Scientist: The target is an OB domain-containing protein from a Candidatus Woesearchaeota archaeon, possibly just one domain of it. The site spans several strands and the neighbouring loops and helices.

Target sequence: MQKRTLIKDTKNSKEVALFGWVHELRDLANIKFIILRDFSGVIQCAIKKDSKAWDNFSTLTLESVIEIKGKVKDANVKSEEVTIKNFEIEVQEINLINKAENLPIQVVLKDKSIHQKLQPSV

Starting minibinder, 68 residues: MSKYSPEDLLLLFLTAFQRYIPKVTEEQVEFIKKLAKEVKKKYPDSDDAKEGYEAFKKLLKKWEKANQ

The two are predicted to dock like this:
Amino acid sequence: MQKRTLIKDTKNSKEVALFGWVHELRDLANIKFIILRDFSGVIQCAIKKDSKAWDNFSTLTLESVIEIKGKVKDANVKSEEVTIKNFEIEVQEINLINKAENLPIQVVLKDKSIHQKLQPSV
Amino acid sequence: MSKYSPEDLLLLFLTAFQRYIPKVTEEQVEFIKKLAKEVKKKYPDSDDAKEGYEAFKKLLKKWEKANQ
């Protein structure tokens, strides 16, 4: 299992596994973008049409918690949201880590009715 | 159980804490605090764990000011 890398540290590797929250989704005809956020930064992730992750994009929602595995590629990222402008991630895999109802703090912030089912002191 | 380490969970929770600081409750802060202390003990040689713990301390101070 590839070890998780913080977004700020992605330049230190050629292939990475990133854990984060979906900040933004852009669905274009021949390319799809995920703007992924963790506590250390925000990075653009690109899904090419021939990627096996192409169809996984439609299952994502804003604030989904996901793992992205992919290759670090040179880029000139124009998004104002990213903290990294000189490279992006070419997505190879997308894995759903958890939905809101399974992460205590995410669930509490979005839907108070779900919080009644969680142990606060876990 | 969880297939993600306590370190991974801390870093994900800090991302939410950072973004939603005015809405985080004292009970949630206590949960994150216990997790942060566990991670610091369990992963003493991890730079990510050290950075996460320092980030938690800064976020806690911001949270306390927002809840005055």

Colleague: Every structure and binding outcome here is computed from models of the interface, not measured.

Scientist: Will L to F at position 11, Q to R at 18 and D to Y at 48 let the binder engage the target more strongly?

Colleague: Binder L11 rests on target R4 and F39, Q18 grazes F39, and D48 forms a salt bridge with R4 beside target L6 and D9. No, less strongly, by prediction. The mutant has no reliable placement, so the start remains the running best. Added bulk or losing the salt bridge may be responsible.

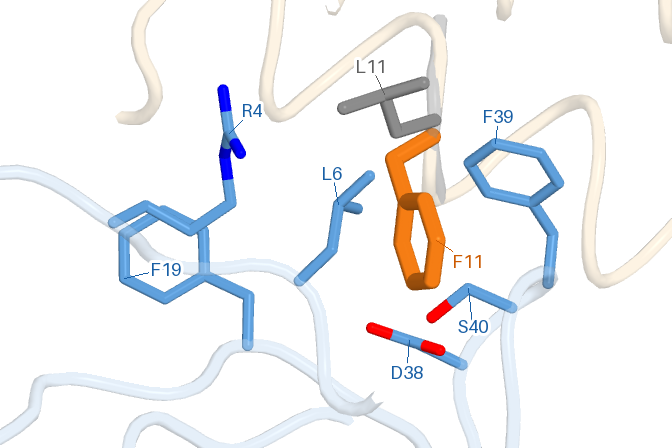
L to F at position 11, overlaid on the earlier pose near target R4, F19 and F39, with the old side chain gray, the new orange and target residues blue. Only one of the repeated predictions is pictured each time, with dashes for its possible hydrogen bonds; the text follows the consensus of the predictions, so the two can differ.

Scientist: Can I order A to E at position 16 without worrying about losing binding?

Colleague: Binder A16 sits against target W21. No, predicted binding drops sharply, leaving no dependable pose. A larger, charged side chain probably fits poorly beside that aromatic ring.

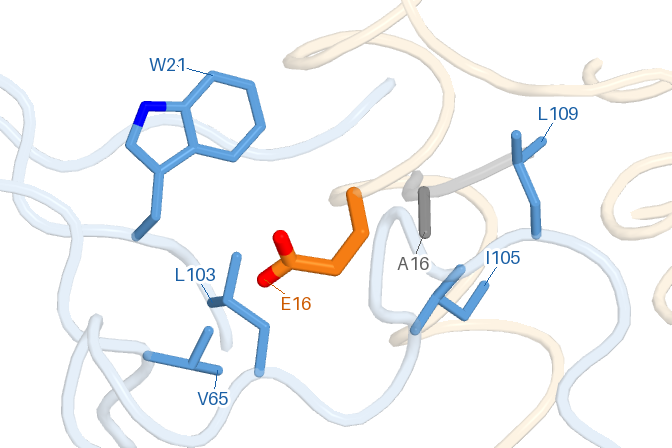
A to E at position 16, near target W21, V65 and L103.

Scientist: Characterise the binding outcome of A to L at position 66.

Colleague: Binder A66, in helix 3, has no lasting target contact. Predicted binding improves, making this the running best. The pose shifts, but L66 makes no lasting contact either, so contacts don't explain the gain.

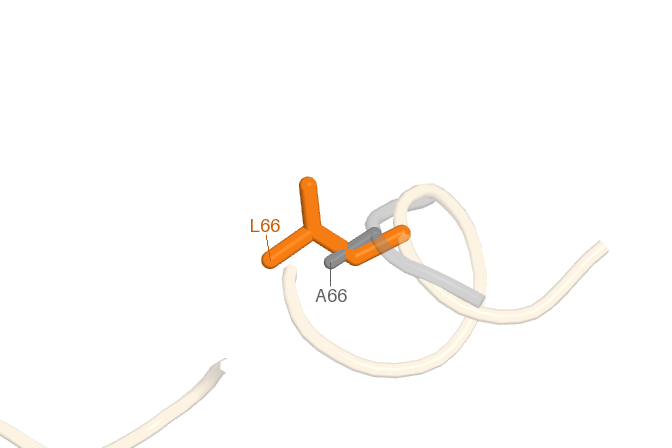
A to L at position 66, with the old binder overlaid on the new pose and no target residue nearby.

Scientist: Will L to I at position 12, T to I at 15, D to N at 48 and E to K at 54 strengthen engagement?

Colleague: Binder L12 contacts target F19, G20, W21 and V65, while T15 meets W21, R37, D38 and F39, hydrogen-bonding to F39's backbone. Binder D48 pairs with target R4, and E54 has no steady partner. Yes, predicted engagement is stronger, and all four carry forward. In a different pose, I12 meets target F19, I97 and P104, I15 covers F19, G20, W21, D38, F39 and V65, and N48 hydrogen-bonds to R4's backbone. I15 plausibly suits that largely nonpolar patch, though its effect isn't isolated.

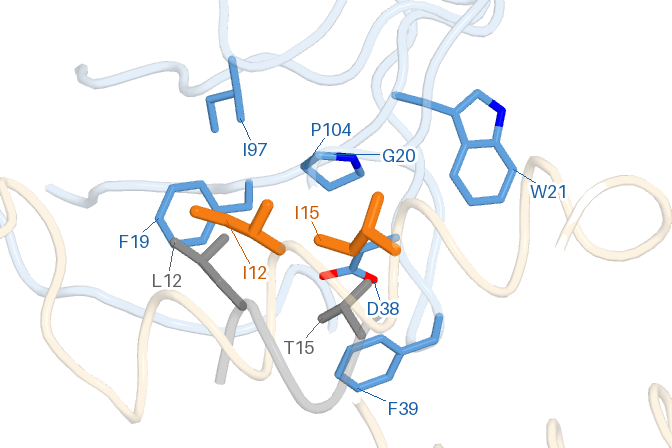
T to I at position 15 and L to I at 12, near target F19, W21, F39 and I97.

Scientist: Can I safely order D to G at position 8, F to I at 13, K to E at 34 and L to K at 35?

Colleague: Binder D8 salt-bridges target R4 and touches F19, and F13 lies on target P104, I105 and V108. Binder L35 brushes target L118, while K34 has no regular contact. No, binding likely drops steeply. No trustworthy pose emerges. Glycine removes the charge pairing and may loosen helix 1, but the other mutations could contribute.

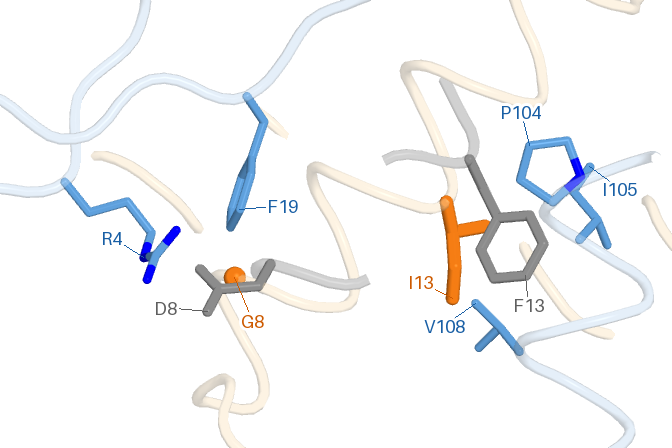
F to I at position 13 and D to G at 8, near target R4, F19, P104 and V108.

Scientist: How would you characterise E to A at position 51?

Colleague: Binder E51 leans on target L6 and K8. Predicted binding is essentially unchanged, so the running best stays. Alanine only skims target L6 and F39, suggesting the glutamate's contacts add little.

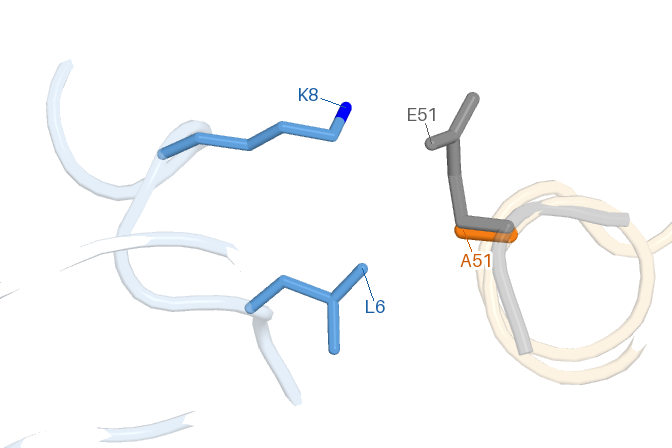
E to A at position 51, near target L6 and K8.

Scientist: Will P to L at position 6, Y to G at 20, V to A at 24 and G to A at 52 tighten the hold?

Colleague: Binder P6 has no steady contact, and Y20 hydrogen-bonds to target E63's backbone and touches A100. Binder V24 meets target L103, and G52 grazes F39. Yes, the modelled hold is stronger, giving a new running best. Binder L6 reaches target I114 and K117, A52 still grazes F39, and positions 20 and 24 disengage. Binder R19 trades its salt bridge with target E63 for the tyrosine's former contacts, which may offset removing that ring.

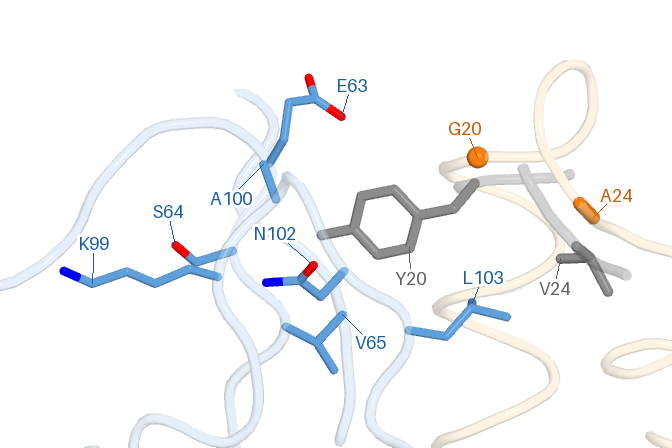
Y to G at position 20 and V to A at 24, near target E63, A100 and L103.

Scientist: Can I order Y to L at position 4, F to Y at 31 and A to F at 52 without losing binding?

Colleague: Binder Y4 rests on target F19 and I97, F31 on V108 and L118, and A52 lightly on F39. No, binding is expected to fall greatly. L4 makes only glancing contacts, Y31 meets target I105 and L118, and F52 meets target L6 and F39. Binder I15 loses F39, and L11 loses target R4. The new ring at 52 may displace helix 1, and losing Y4's packing may also hurt.

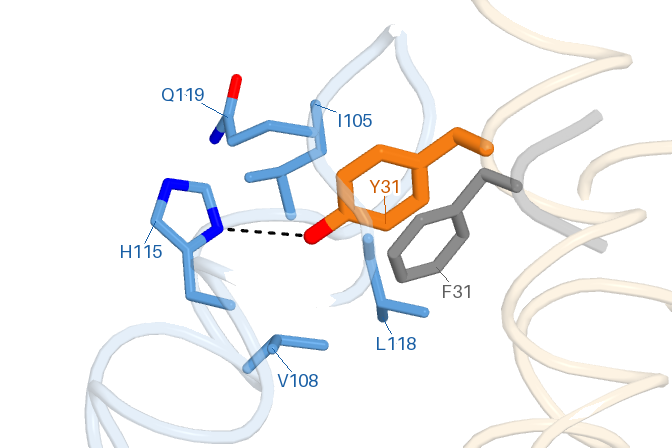
F to Y at position 31, near target I105, V108 and L118.

Scientist: Characterise K to G at position 3, L to M at 9 and L to T at 14.

Colleague: Binder K3 brushes target N95 and D111, L9 touches I114, and L14 touches F39. Computed binding improves, and all three are kept. M9 and T14 retain those partners, while G3 has none. Some contacts elsewhere disappear, including binder S2's hydrogen bond to target D111, so the contacts offer no clear explanation.

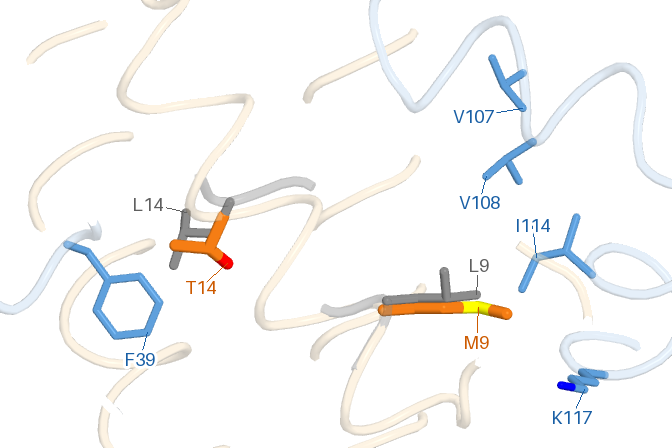
L to M at position 9 and L to T at 14, near target I114 and F39.

Scientist: Will L to E at position 6, I to T at 15 and Q to I at 18 engage the target more strongly?

Colleague: Binder L6 touches target K117, and I15 fills the patch around F19, W21 and F39. Binder Q18 lies against W21 and F39, hydrogen-bonding to the latter's backbone. No, far less strongly in the prediction, with no convincing pose. Threonine, though present at the start, probably serves this arrangement poorly, and isoleucine's side chain cannot replace Q18's hydrogen bond.

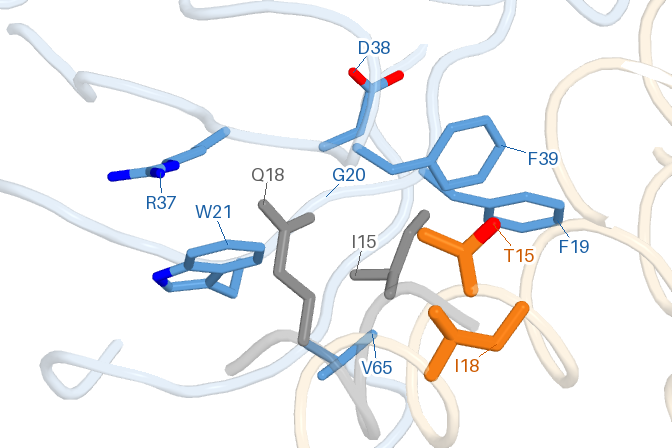
I to T at position 15 and Q to I at 18, overlaid on the earlier pose near target F19, W21 and F39.

Scientist: Is E to D at position 27 safe to order?

Colleague: Binder E27 just reaches target L109. Yes, binding should hold steady by prediction, though the running best keeps glutamate. The shorter aspartate loses that faint contact, which apparently matters little.

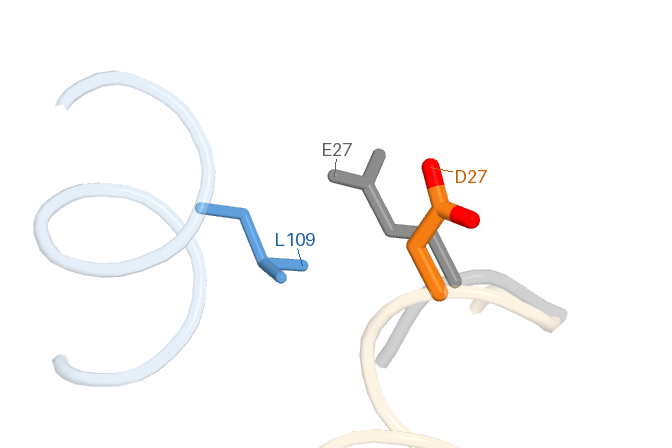
E to D at position 27, near target L109.

Scientist: What is the binding outcome of I to Y at position 15, R to H at 19 and F to Q at 31?

Colleague: Binder I15 occupies that same patch. R19 lies along target W21, E63 and V65, hydrogen-bonding to N98 and E63's backbone, while binder F31 covers target I105, V108 and L118. Predicted binding is severely impaired, and placement is uncertain. Tyrosine may be too large, histidine too short and glutamine too polar, but their effects can't be separated.

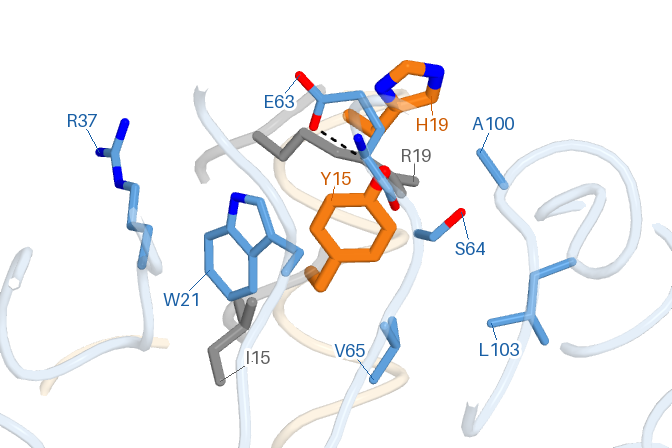
I to Y at position 15 and R to H at 19, near target W21, E63 and V65.

Scientist: Will S to H at position 2, Y to Q at 4, M to Y at 9 and Q to V at 28 strengthen binding?

Colleague: Binder S2 skims target D111, S113 and K117. Binder Y4 sits on target F19, E67 and I97, hydrogen-bonding to E67 and, through its backbone, K117. M9 touches target I114, and Q28 target I105. No, predicted binding is much weaker. Y9 and V28 keep those partners, but H2 disengages and Q4 merely brushes F19 and K117. Losing the tyrosine's ring is a plausible cause.

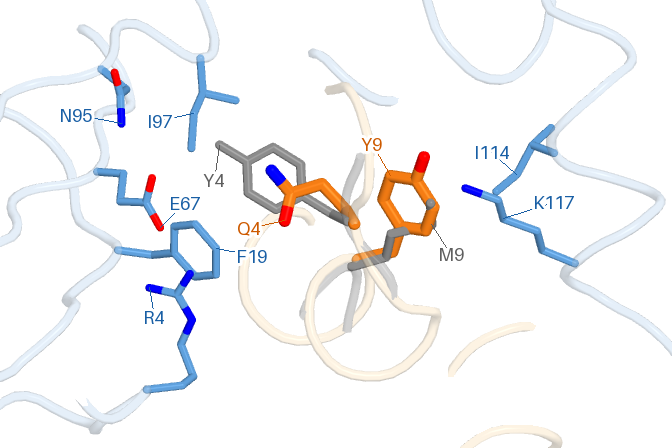
Y to Q at position 4 and M to Y at 9, near target F19, E67, I97 and I114.

Scientist: Can I order L to N at position 11, I to L at 12, I to T at 15 and Q to E at 18 without concern?

Colleague: Binder L11 contacts target R4, L6, F19 and F39, I12 contacts F19 and I97, and I15 and Q18 share W21 and F39. No, binding likely drops a long way. In a shifted pose, N11 keeps only F39, L12 only F19 and T15 only W21, while E18 lets go. Making this helix face more polar probably undermines its packing.

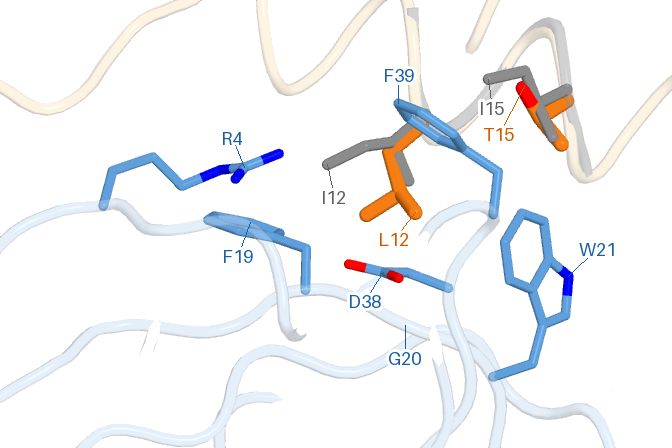
I to T at position 15 and I to L at 12, with the old binder overlaid on the new pose near target F19, W21 and F39.

Scientist: Characterise L to V at position 6, F to P at 13, R to H at 19 and F to Q at 31.

Colleague: Binder L6 meets target K117, F13 meets P104 and V108, R19 bonds to E63 and N98, and F31 covers I105, V108 and L118. Modelled binding is heavily impaired, without a credible pose. Proline may distort helix 1, compounding possible losses at 19 and 31.

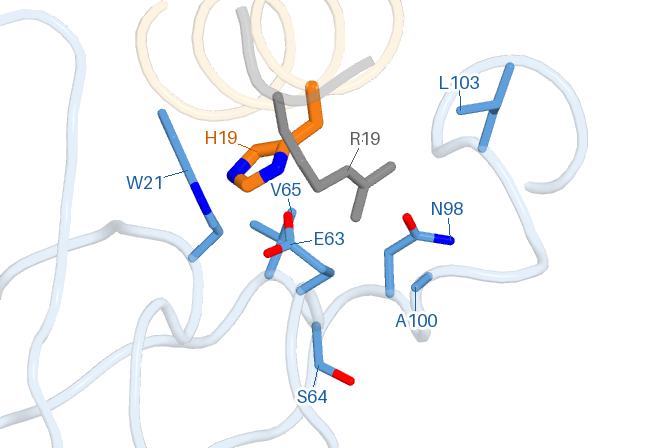
R to H at position 19, overlaid on the earlier pose near target W21, E63 and N98.

Scientist: Will F to H at position 13 give stronger engagement?

Colleague: Binder F13 rests against target P104 and V108. No, predicted engagement is about as strong, and the running best stands. The pose shifts and histidine finds target I105, perhaps compensating.

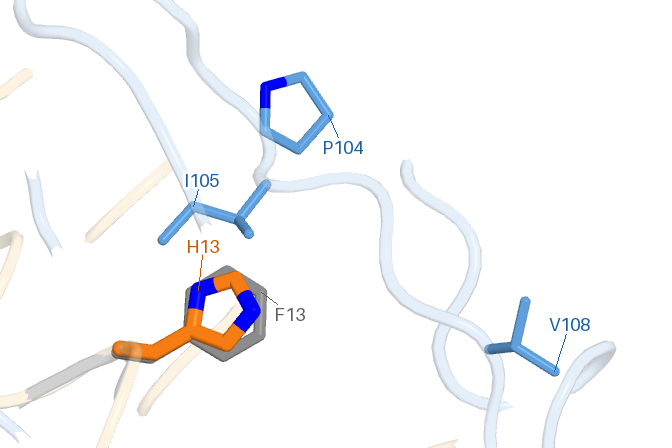
F to H at position 13, near target P104, I105 and V108.

Scientist: Can I order L to Y at position 11, F to R at 31, K to R at 42 and A to P at 55 and keep binding?

Colleague: Binder L11 nestles among target R4, L6, F19 and F39, and F31 among I105, V108 and L118. Binder K42 grazes target K117, and A55 touches F39. No, a large loss is predicted, with no settled placement. Crowding at 11, charge against nonpolar residues at 31 and proline within helix 3 could each contribute.

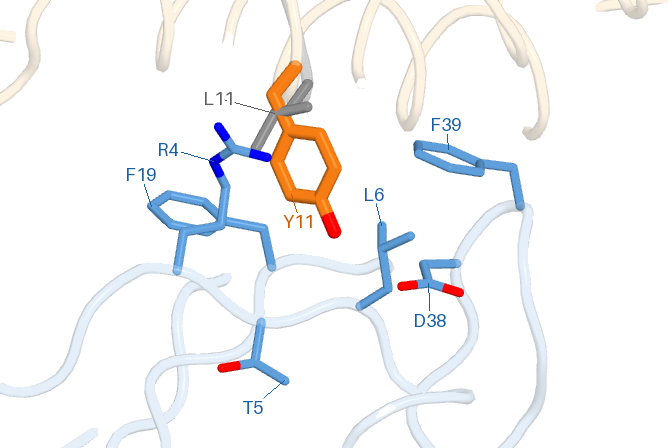
L to Y at position 11, near target R4, L6, F19 and F39.

Scientist: Characterise the outcome of F to Y at position 13.

Colleague: Again, binder F13 contacts target P104 and V108. Predicted binding is about unchanged, so phenylalanine stays. Tyrosine makes no persistent target contact, suggesting that this packing is dispensable.

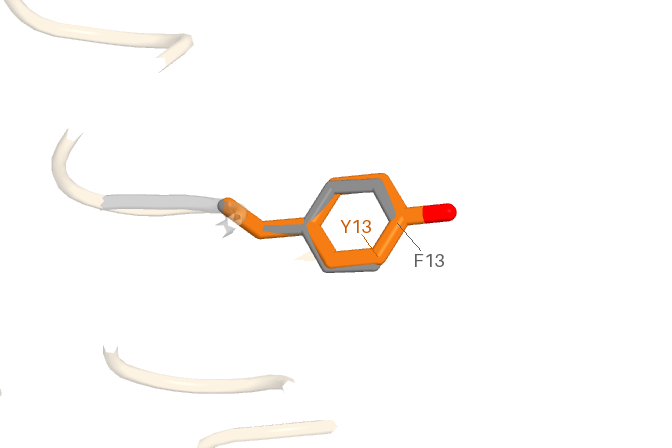
F to Y at position 13, with the old binder overlaid on the new pose and no target residue close enough to draw.

Scientist: Which design is best overall?

Colleague: This one, predicted to bind far better than the start: MSGYSLEDMLLIFTIAFQRGIPKATEEQVEFIKKLAKEVKKKYPDSDNAKEAYKAFKKLLKKWEKLNQ

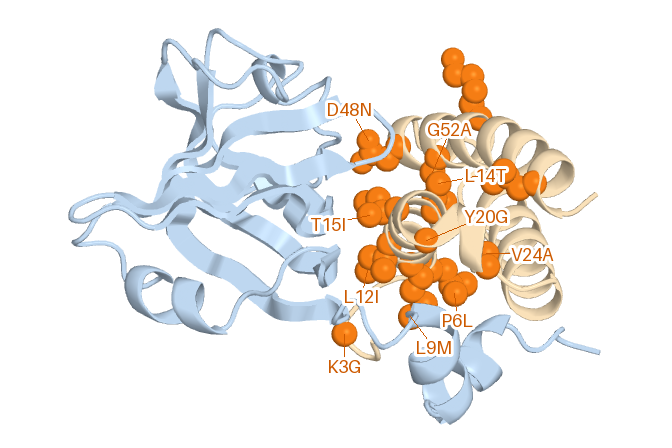
The final complex, with the target pale blue, the binder pale orange and side chains that differ from the start as orange spheres.

Scientist: What does this target want from a binder?

Colleague: The predictions favor a helix laying medium-sized nonpolar side chains, binder L11, I12 and I15, across the target surface around F19, W21 and F39. Polar partners border it: binder D8 pairs with target R4, Q18 bonds to F39's backbone, and R19 reaches E63's backbone and N98. Aromatic rings extend the interface, with binder Y4 on target F19 and I97, and binder F31 on target I105, V108 and L118. Most of this is inferred from grouped mutations.

Single mutations suggest latitude at binder positions 27 and 51, and for other rings at 13, but favor alanine strongly over glutamate at 16. The predictions also argue against bulky rings or polar side chains at 11 and 15, removing the rings at 4 and 31, and prolines in the middle of helices.